Interviewer: The target is a fibronectin domain containing protein from Nitzschia inconspicua: MNVMSKNARTFKQDIGRWDVSNVEFIKGMFFYALEFNQNVGSWNVSNVRDMNEMFYGARQFNQDIGSWDVSNVETMYCMFHRVVEFNQGIGQWNISNVRDTNDMFGLAWAFNHSLRSWDISLVLDKRDMLPEDFPEIFHPLNL

The starting binder is a nanobody: QVQLQESGGGLVQAGGSLRLSCAASGNIDIIFLMGWYRQAPGKEREFVAAIFSGGSTLYADSVKGRFTISRDNAKNTVYLQMNSLKPEDTAVYYCASNLGLYWGQGTQVTVSS

Predicted structure:
Amino acid sequence: MNVMSKNARTFKQDIGRWDVSNVEFIKGMFFYALEFNQNVGSWNVSNVRDMNEMFYGARQFNQDIGSWDVSNVETMYCMFHRVVEFNQGIGQWNISNVRDTNDMFGLAWAFNHSLRSWDISLVLDKRDMLPEDFPEIFHPLNL
Amino acid sequence: QVQLQESGGGLVQAGGSLRLSCAASGNIDIIFLMGWYRQAPGKEREFVAAIFSGGSTLYADSVKGRFTISRDNAKNTVYLQMNSLKPEDTAVYYCASNLGLYWGQGTQVTVSS
């Protein structure tokens, strides 16, 4: 992306040990962090309510975040949009409070894990949620 | 585009205080995290502090307890209150959004012994 600074594209500071346990709104944290691929799987995200665009355009991100407690998250709009390398199991996430998953995996071409266990009954906007040609056996039940 | 403008740098004696400001303008709806980085001569730019849109803060270990980041959402401005300054804090301080997606021009802070 030509409008982004080189520093965002080469961000290398080790942030896996950051204490984000008090963060409620993490929207856009890695927005267009083109080279970001650090292990943040140990972050305590249990107080987060807003993950909109968290990894939007973070093309290389592919770290295991399957153990994150996302049960308080209310919105995941575009969370993995253009995250072309992301392919980690997140089917065990409790997303029952999420209301918006619009374009969540748009252009996330590598993603190929089951979301069948996701409860999306409260999701109000799920247009274009899944990658193109995502296998039907992986779809959440209410889709 | 986003523009970031710092102010408030200067010369201060060790033990003193300064307050930096950073005003954001332009397409501010894509600014999710604002923060401060610093660069001493011959060194790489390093993280100082950040504040999320909801008010949560992060600090580098070297400044915890001495520096406070805050924000005024109505003015799209973040502040860095720097207390108990040390000569080691001498650097150009940069305002940044989204972990360095956009950068300000920098403001010099010089702490004399």

Where do they meet?

Designer: On a largely hydrophobic patch of target loops. In the binder's CDR1, Phe32 lies against target Lys27, Gly28 and Phe31. In CDR2, Phe52 covers target Val23, Ile26 and Met29, while Ser56 hydrogen-bonds to the backbone of target Asn22. Binder Leu58 and framework Phe47 share target Trp18. In CDR3, Leu99 meets target Phe11, Trp18, Met29 and Phe30, and Leu101 meets target Phe31.

Numbering is sequential along each chain and follows no antibody scheme. The structures are computed rather than measured, so every effect on binding is a prediction.

Interviewer: Call the best design at any point the parent. Where does Ile30Leu land relative to the start?

Designer: Above it in predicted binding. Ile30, in CDR1, has no steady contact, whereas leucine reaches target Phe31. Moving the branch away from the backbone probably helps the side chain meet that ring. This becomes the parent.

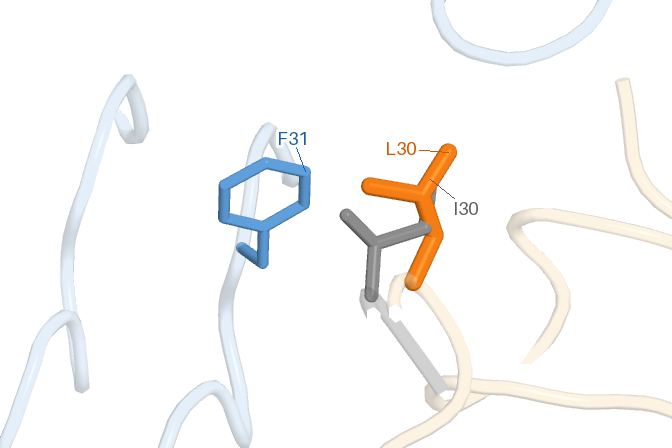
Ile30Leu, with the old side chain gray, the new one orange and target Phe31 blue. The close-ups each come from a single predicted structure, whose polar contacts are dashed; the discussion ignores those that don't recur across predictions.

Interviewer: What is the net effect of Leu99Tyr in CDR3?

Designer: A predicted loss, so the parent stays. Leucine touches target Phe11, Trp18, Met29 and Phe30, but tyrosine keeps only Phe11. Binder Leu101 also replaces Leu30 against target Phe31. In these surroundings, the larger ring apparently fails to settle into the hydrophobic cluster.

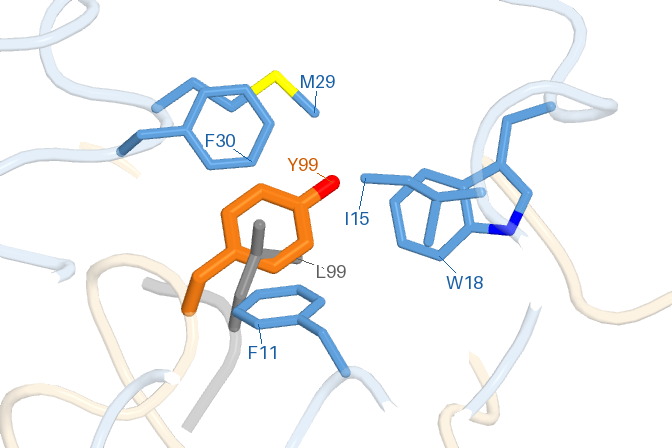
Leu99Tyr among target Phe11, Trp18, Met29 and Phe30.

Interviewer: With Ser53Gly, Ser56Ile and Leu99Tyr together, does the binder become less sticky?

Designer: Yes, far less, by prediction. The parent's Ser53 grazes target Phe25, Ser56 bonds to target Asn22, and Leu99 occupies the cluster. The variant cannot be placed reliably on the target, so there are no new contacts to explain the loss.

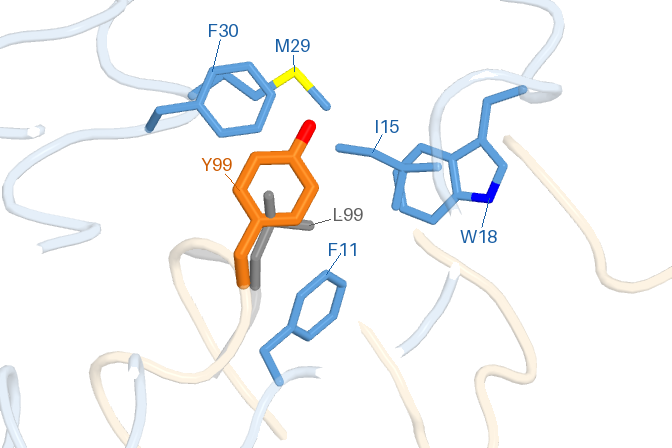
Leu99Tyr, laid onto the parent's pose, near target Phe11, Trp18, Met29 and Phe30.

Interviewer: Where does Ser56Ile land by itself?

Designer: Below the parent in modelled binding. Isoleucine rests against target Asn22 and Val23, but lacks the hydroxyl that bonds to the Asn22 backbone. Nonpolar contact seems a poor trade for that bond.

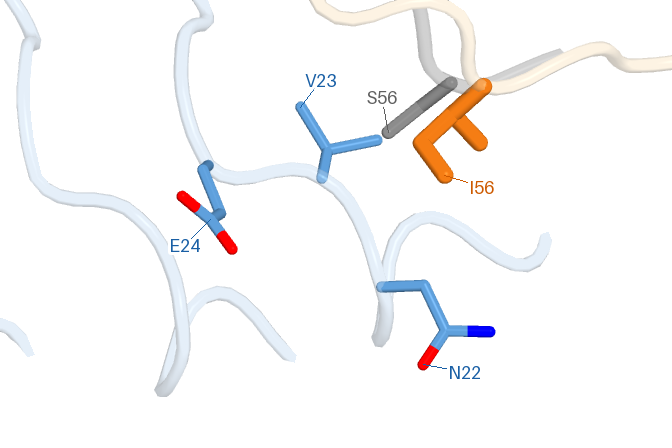
Ser56Ile beside target Asn22, Val23 and Glu24.

Interviewer: What does Gly100Leu in CDR3 do to binding overall?

Designer: It gives a computed loss. Neither residue holds a steady target contact, but the pose shifts and binder Leu101 picks up target Phe31. The added side chain may disturb this version of the loop without finding a partner.

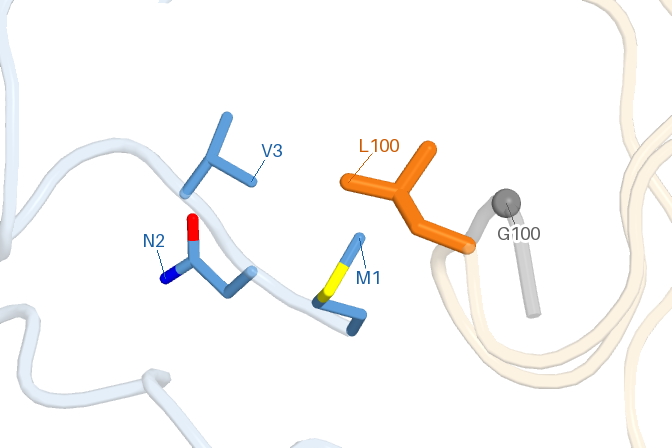
Gly100Leu with target Met1, Asn2 and Val3.

Interviewer: Does Phe32Ile loosen the binder's hold?

Designer: Yes, the predicted hold is much weaker. Phenylalanine spans target Lys27, Gly28 and Phe31, while isoleucine meets Phe25 and Ile26 instead. Binder Leu30 also loses target Phe31, and Ser56 loses target Val23. A flat ring probably suits the surface around the glycine better than a short, branched chain.

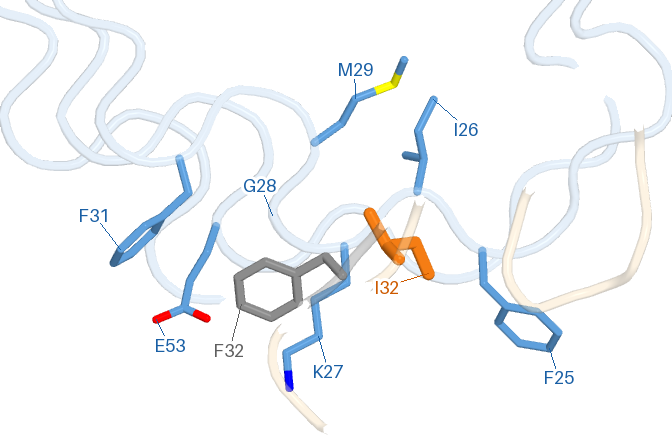
Phe32Ile with target Phe25, Ile26, Lys27, Gly28 and Phe31.

Interviewer: How does a trial of Gly54Asp, Ser56Asn and Leu58Phe, all in CDR2, compare with the parent?

Designer: It is predicted to fall below it. Gly54 only skims target Phe25, whereas aspartate bonds to the target's Glu24 backbone. Phe58 extends from target Trp18 to Asp19 and Val20, and binder Phe47 and Leu101 gain target Phe11 and Phe31, respectively. However, Asn56 loses the bond to target Asn22, and Leu99 loses target Trp18. Those losses may outweigh the gains, but no single change can be blamed.

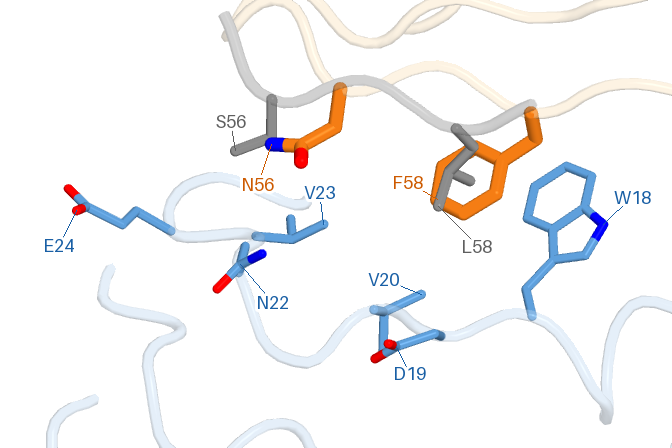
Ser56Asn and Leu58Phe near target Trp18, Asp19, Val20, Asn22 and Val23.

Interviewer: What is the net result of Leu30Tyr?

Designer: A loss in predicted binding. Both side chains touch target Phe31, so the contacts don't explain the difference. Leucine stays.

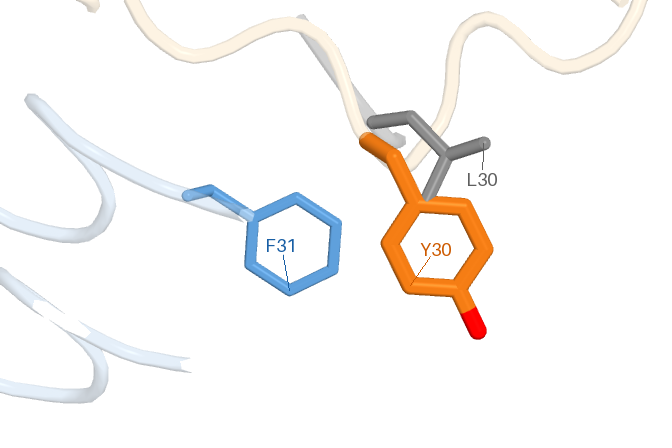
Leu30Tyr beside target Phe31.

Interviewer: Is the binder any less sticky with Leu101Ile in CDR3?

Designer: Yes, it is expected to be far less sticky. Leucine brushes target Asn7, Phe31 and Tyr32, and isoleucine adds equally faint contact with Ala8 and Ala33. That hardly accounts for so large a drop. Branching next to the backbone might strain the loop.

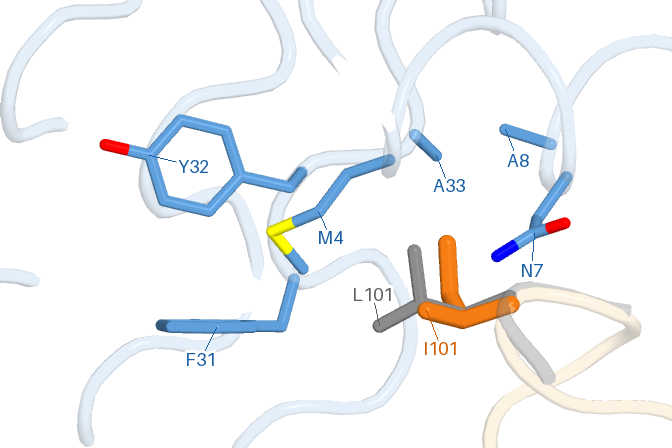
Leu101Ile near target Asn7, Ala8, Phe31, Tyr32 and Ala33.

Interviewer: Where does the combination of Phe32Gln, Leu33Ile and Leu99Ile land?

Designer: Far below the parent, as modelled. Gln32 keeps target Lys27 but gives up Gly28 and Phe31, while Ile99 keeps target Phe11 and Met29 but gives up Trp18 and Phe30. Ile33 gains firmer contact with target Met29, and Leu30 loses target Phe31. Reduced contact with aromatic rings is a plausible cause.

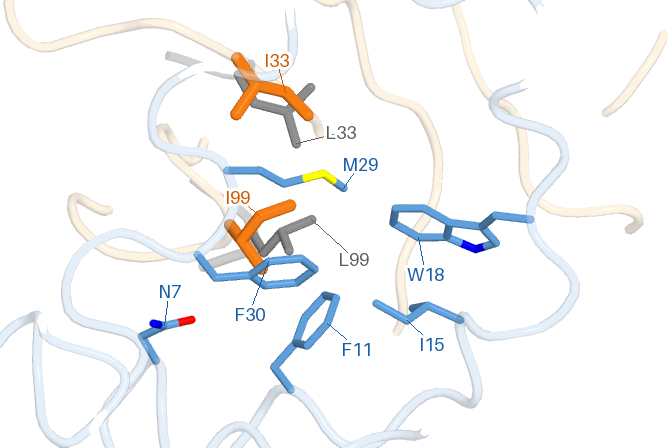
Leu99Ile and Leu33Ile among target Phe11, Trp18, Met29 and Phe30.

Interviewer: And the net effect of Leu33Ile alone?

Designer: A predicted gain, making it the new parent. Leucine at this CDR1 position scarcely reaches target Met29, whereas isoleucine sits against it, probably fitting the flexible, nonpolar methionine better. The previous trial's loss therefore likely involves its other changes.

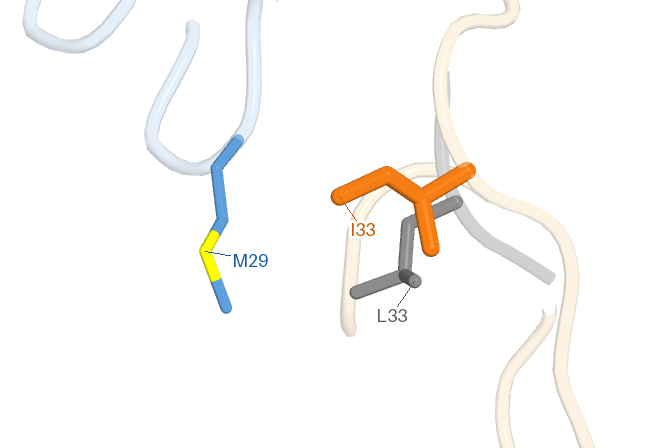
Leu33Ile beside target Met29.

Interviewer: With Ser53Gly, Leu99Tyr and Gly100Leu, does the binder become less sticky?

Designer: No, it is predicted to be stickier, and all three are carried forward. The pose shifts. Compared with leucine, Tyr99 gives up target Trp18 and a backbone hydrogen bond to Thr10, keeps Phe11 and Phe30, and adds Ile15 and Phe36. It also hydrogen-bonds to target Gln38 and pairs backbone to backbone with target Met29. Gly100 only grazes target Val3 and Asn7, but Leu100 meets target Phe11, as framework Tyr37 and Phe47 now do. Binder Leu58 adds target Asp19, and position 53 still just skims target Phe25.

Leu99Tyr and Gly100Leu each lose alone, so they may need each other to reach this pose. Gly53 or the inherited Ile33 could also contribute.

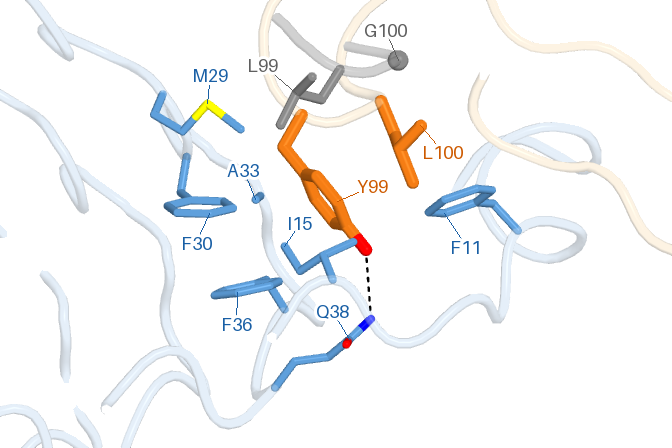
Leu99Tyr and Gly100Leu with target Phe11, Ile15, Met29, Phe30, Phe36 and Gln38.

Interviewer: Where does Leu100Arg stand against that parent?

Designer: Far below it in computed binding. Arginine still touches target Phe11, but binder Phe47 loses that ring. A charged group is probably unwelcome among these hydrophobic side chains.

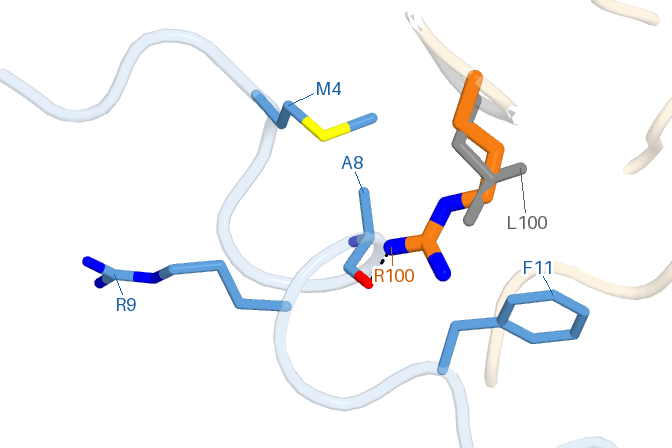
Leu100Arg near target Met4, Ala8, Arg9 and Phe11.

Interviewer: What do Phe52Leu, Tyr99Leu and Leu100Tyr add up to?

Designer: A large predicted loss. Leu52 keeps phenylalanine's partners, and Tyr100 adds target Ala8 and Ala33 to Phe11. Leu99, however, retains only target Phe30 and neither hydrogen bond. Binder Phe47 moves from target Phe11 to Gln13, Ser56 loses its bond, and Leu58 loses target Asp19. Leucine at 99 seems to depend on its neighbours too, though this trial doesn't isolate it.

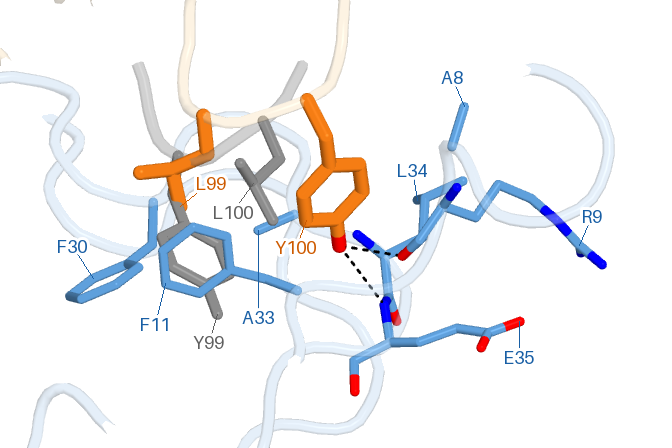
Tyr99Leu and Leu100Tyr with target Ala8, Phe11, Phe30 and Ala33.

Interviewer: Does Tyr99Arg make the binder less sticky?

Designer: Yes, far less in the prediction, and no dependable bound arrangement emerges. Tyrosine sits among target Phe11, Ile15, Phe30 and Phe36 while bonding to Gln38. Arginine can donate hydrogen bonds, but burying its charge there would probably be costly.

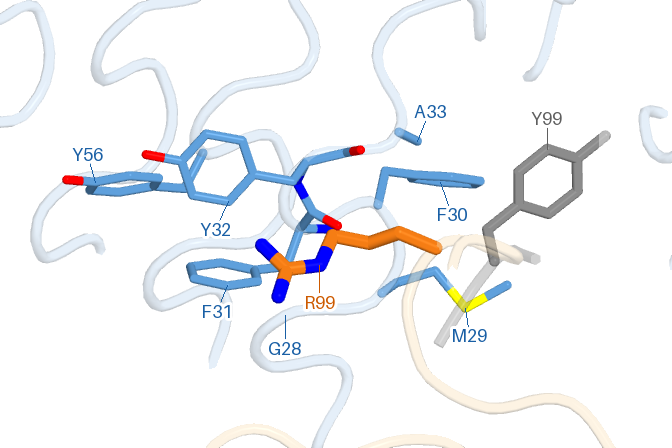
Tyr99Arg, laid onto the parent's pose, near target Met29, Phe30, Phe31 and Tyr32.

Interviewer: Where do Phe32Asp, Ser56Asn and Tyr99Ile leave the design?

Designer: Far below the parent in predicted binding. Asp32 trades the ring's contacts for a faint touch on target Phe25 and Lys27. Ile99 meets target Trp18, Met29 and Phe30 without tyrosine's hydrogen bonds, while Asn56 keeps the bond to target Asn22 this time. Nearby contacts also rearrange. Removing both aromatic rings is the likeliest cause, though their shares are unknown.

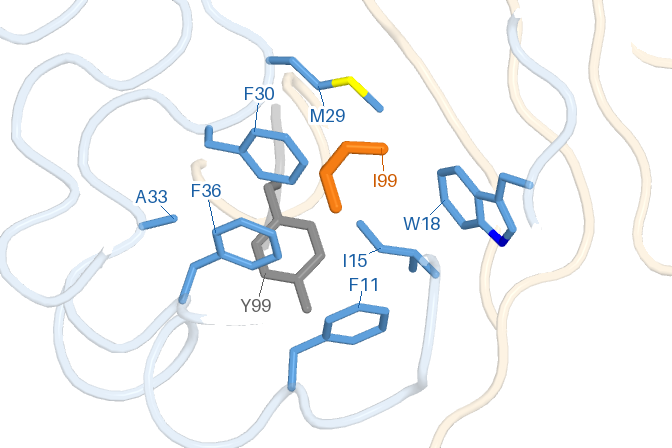
Tyr99Ile among target Phe11, Trp18, Met29, Phe30 and Phe36.

Interviewer: What is the net effect of Thr57Lys and Leu58Ile in CDR2 with Asn98His in CDR3?

Designer: Essentially none is predicted, so the parent stays. Position 57 loses a slight touch on target Asn22, and Ile58 keeps target Trp18 but drops Asp19. His98 firms up a marginal contact with target Gly28, and Ile33 gains target Ile26. Meanwhile Phe32 loses target Gly28 and Phe31, and Leu101 loses Phe31 too. Gains and losses appear to cancel.

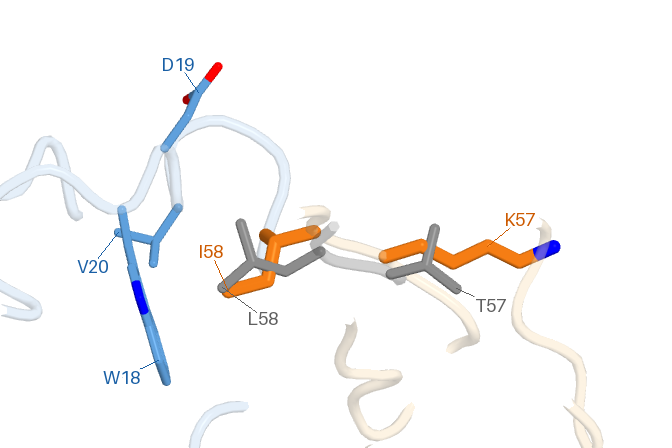
Leu58Ile and Thr57Lys with target Trp18, Asp19 and Val20.

Interviewer: Which design is best overall?

Designer: The one carrying Ile30Leu, Leu33Ile, Ser53Gly, Leu99Tyr and Gly100Leu. It is predicted to bind far better than the start, with a confidently modelled interface. Its sequence is: QVQLQESGGGLVQAGGSLRLSCAASGNIDLIFIMGWYRQAPGKEREFVAAIFGGGSTLYADSVKGRFTISRDNAKNTVYLQMNSLKPEDTAVYYCASNYLLYWGQGTQVTVSS

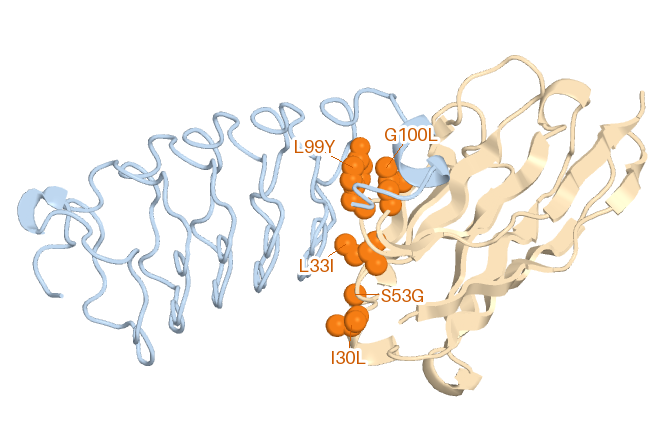
The final complex, with the target pale blue, the binder pale orange and the side chains that differ from the start as orange spheres.

Interviewer: So what does this target want from a binder?

Designer: The predictions favor well-fitted hydrophobic side chains, supported by hydrogen bonds. In CDR3, they favor Tyr99 and Leu100, introduced together with Gly53 in CDR2. Tyrosine offers a ring to the target's hydrophobic cluster and a bond to Gln38, while leucine joins framework Tyr37 and Phe47 around target Phe11.

Elsewhere they favor aromatic Phe32 over target Lys27, Gly28 and Phe31, branched Ile33 against target Met29, and small, polar Ser56 at the target's Asn22 backbone. Binder Phe52 and Leu58 provide hydrophobic cover for target Val23, Ile26 and Trp18. Leucine is preferred at binder positions 101 and 30, although Leu30 is not among the final design's main contacts.

They disfavor arginine at 99 or 100, removing the ring at 32, and isoleucine at 56 or 101. They also caution against treating leucine and isoleucine as interchangeable, or dismissing a loop change without trying it alongside changes to its neighbours.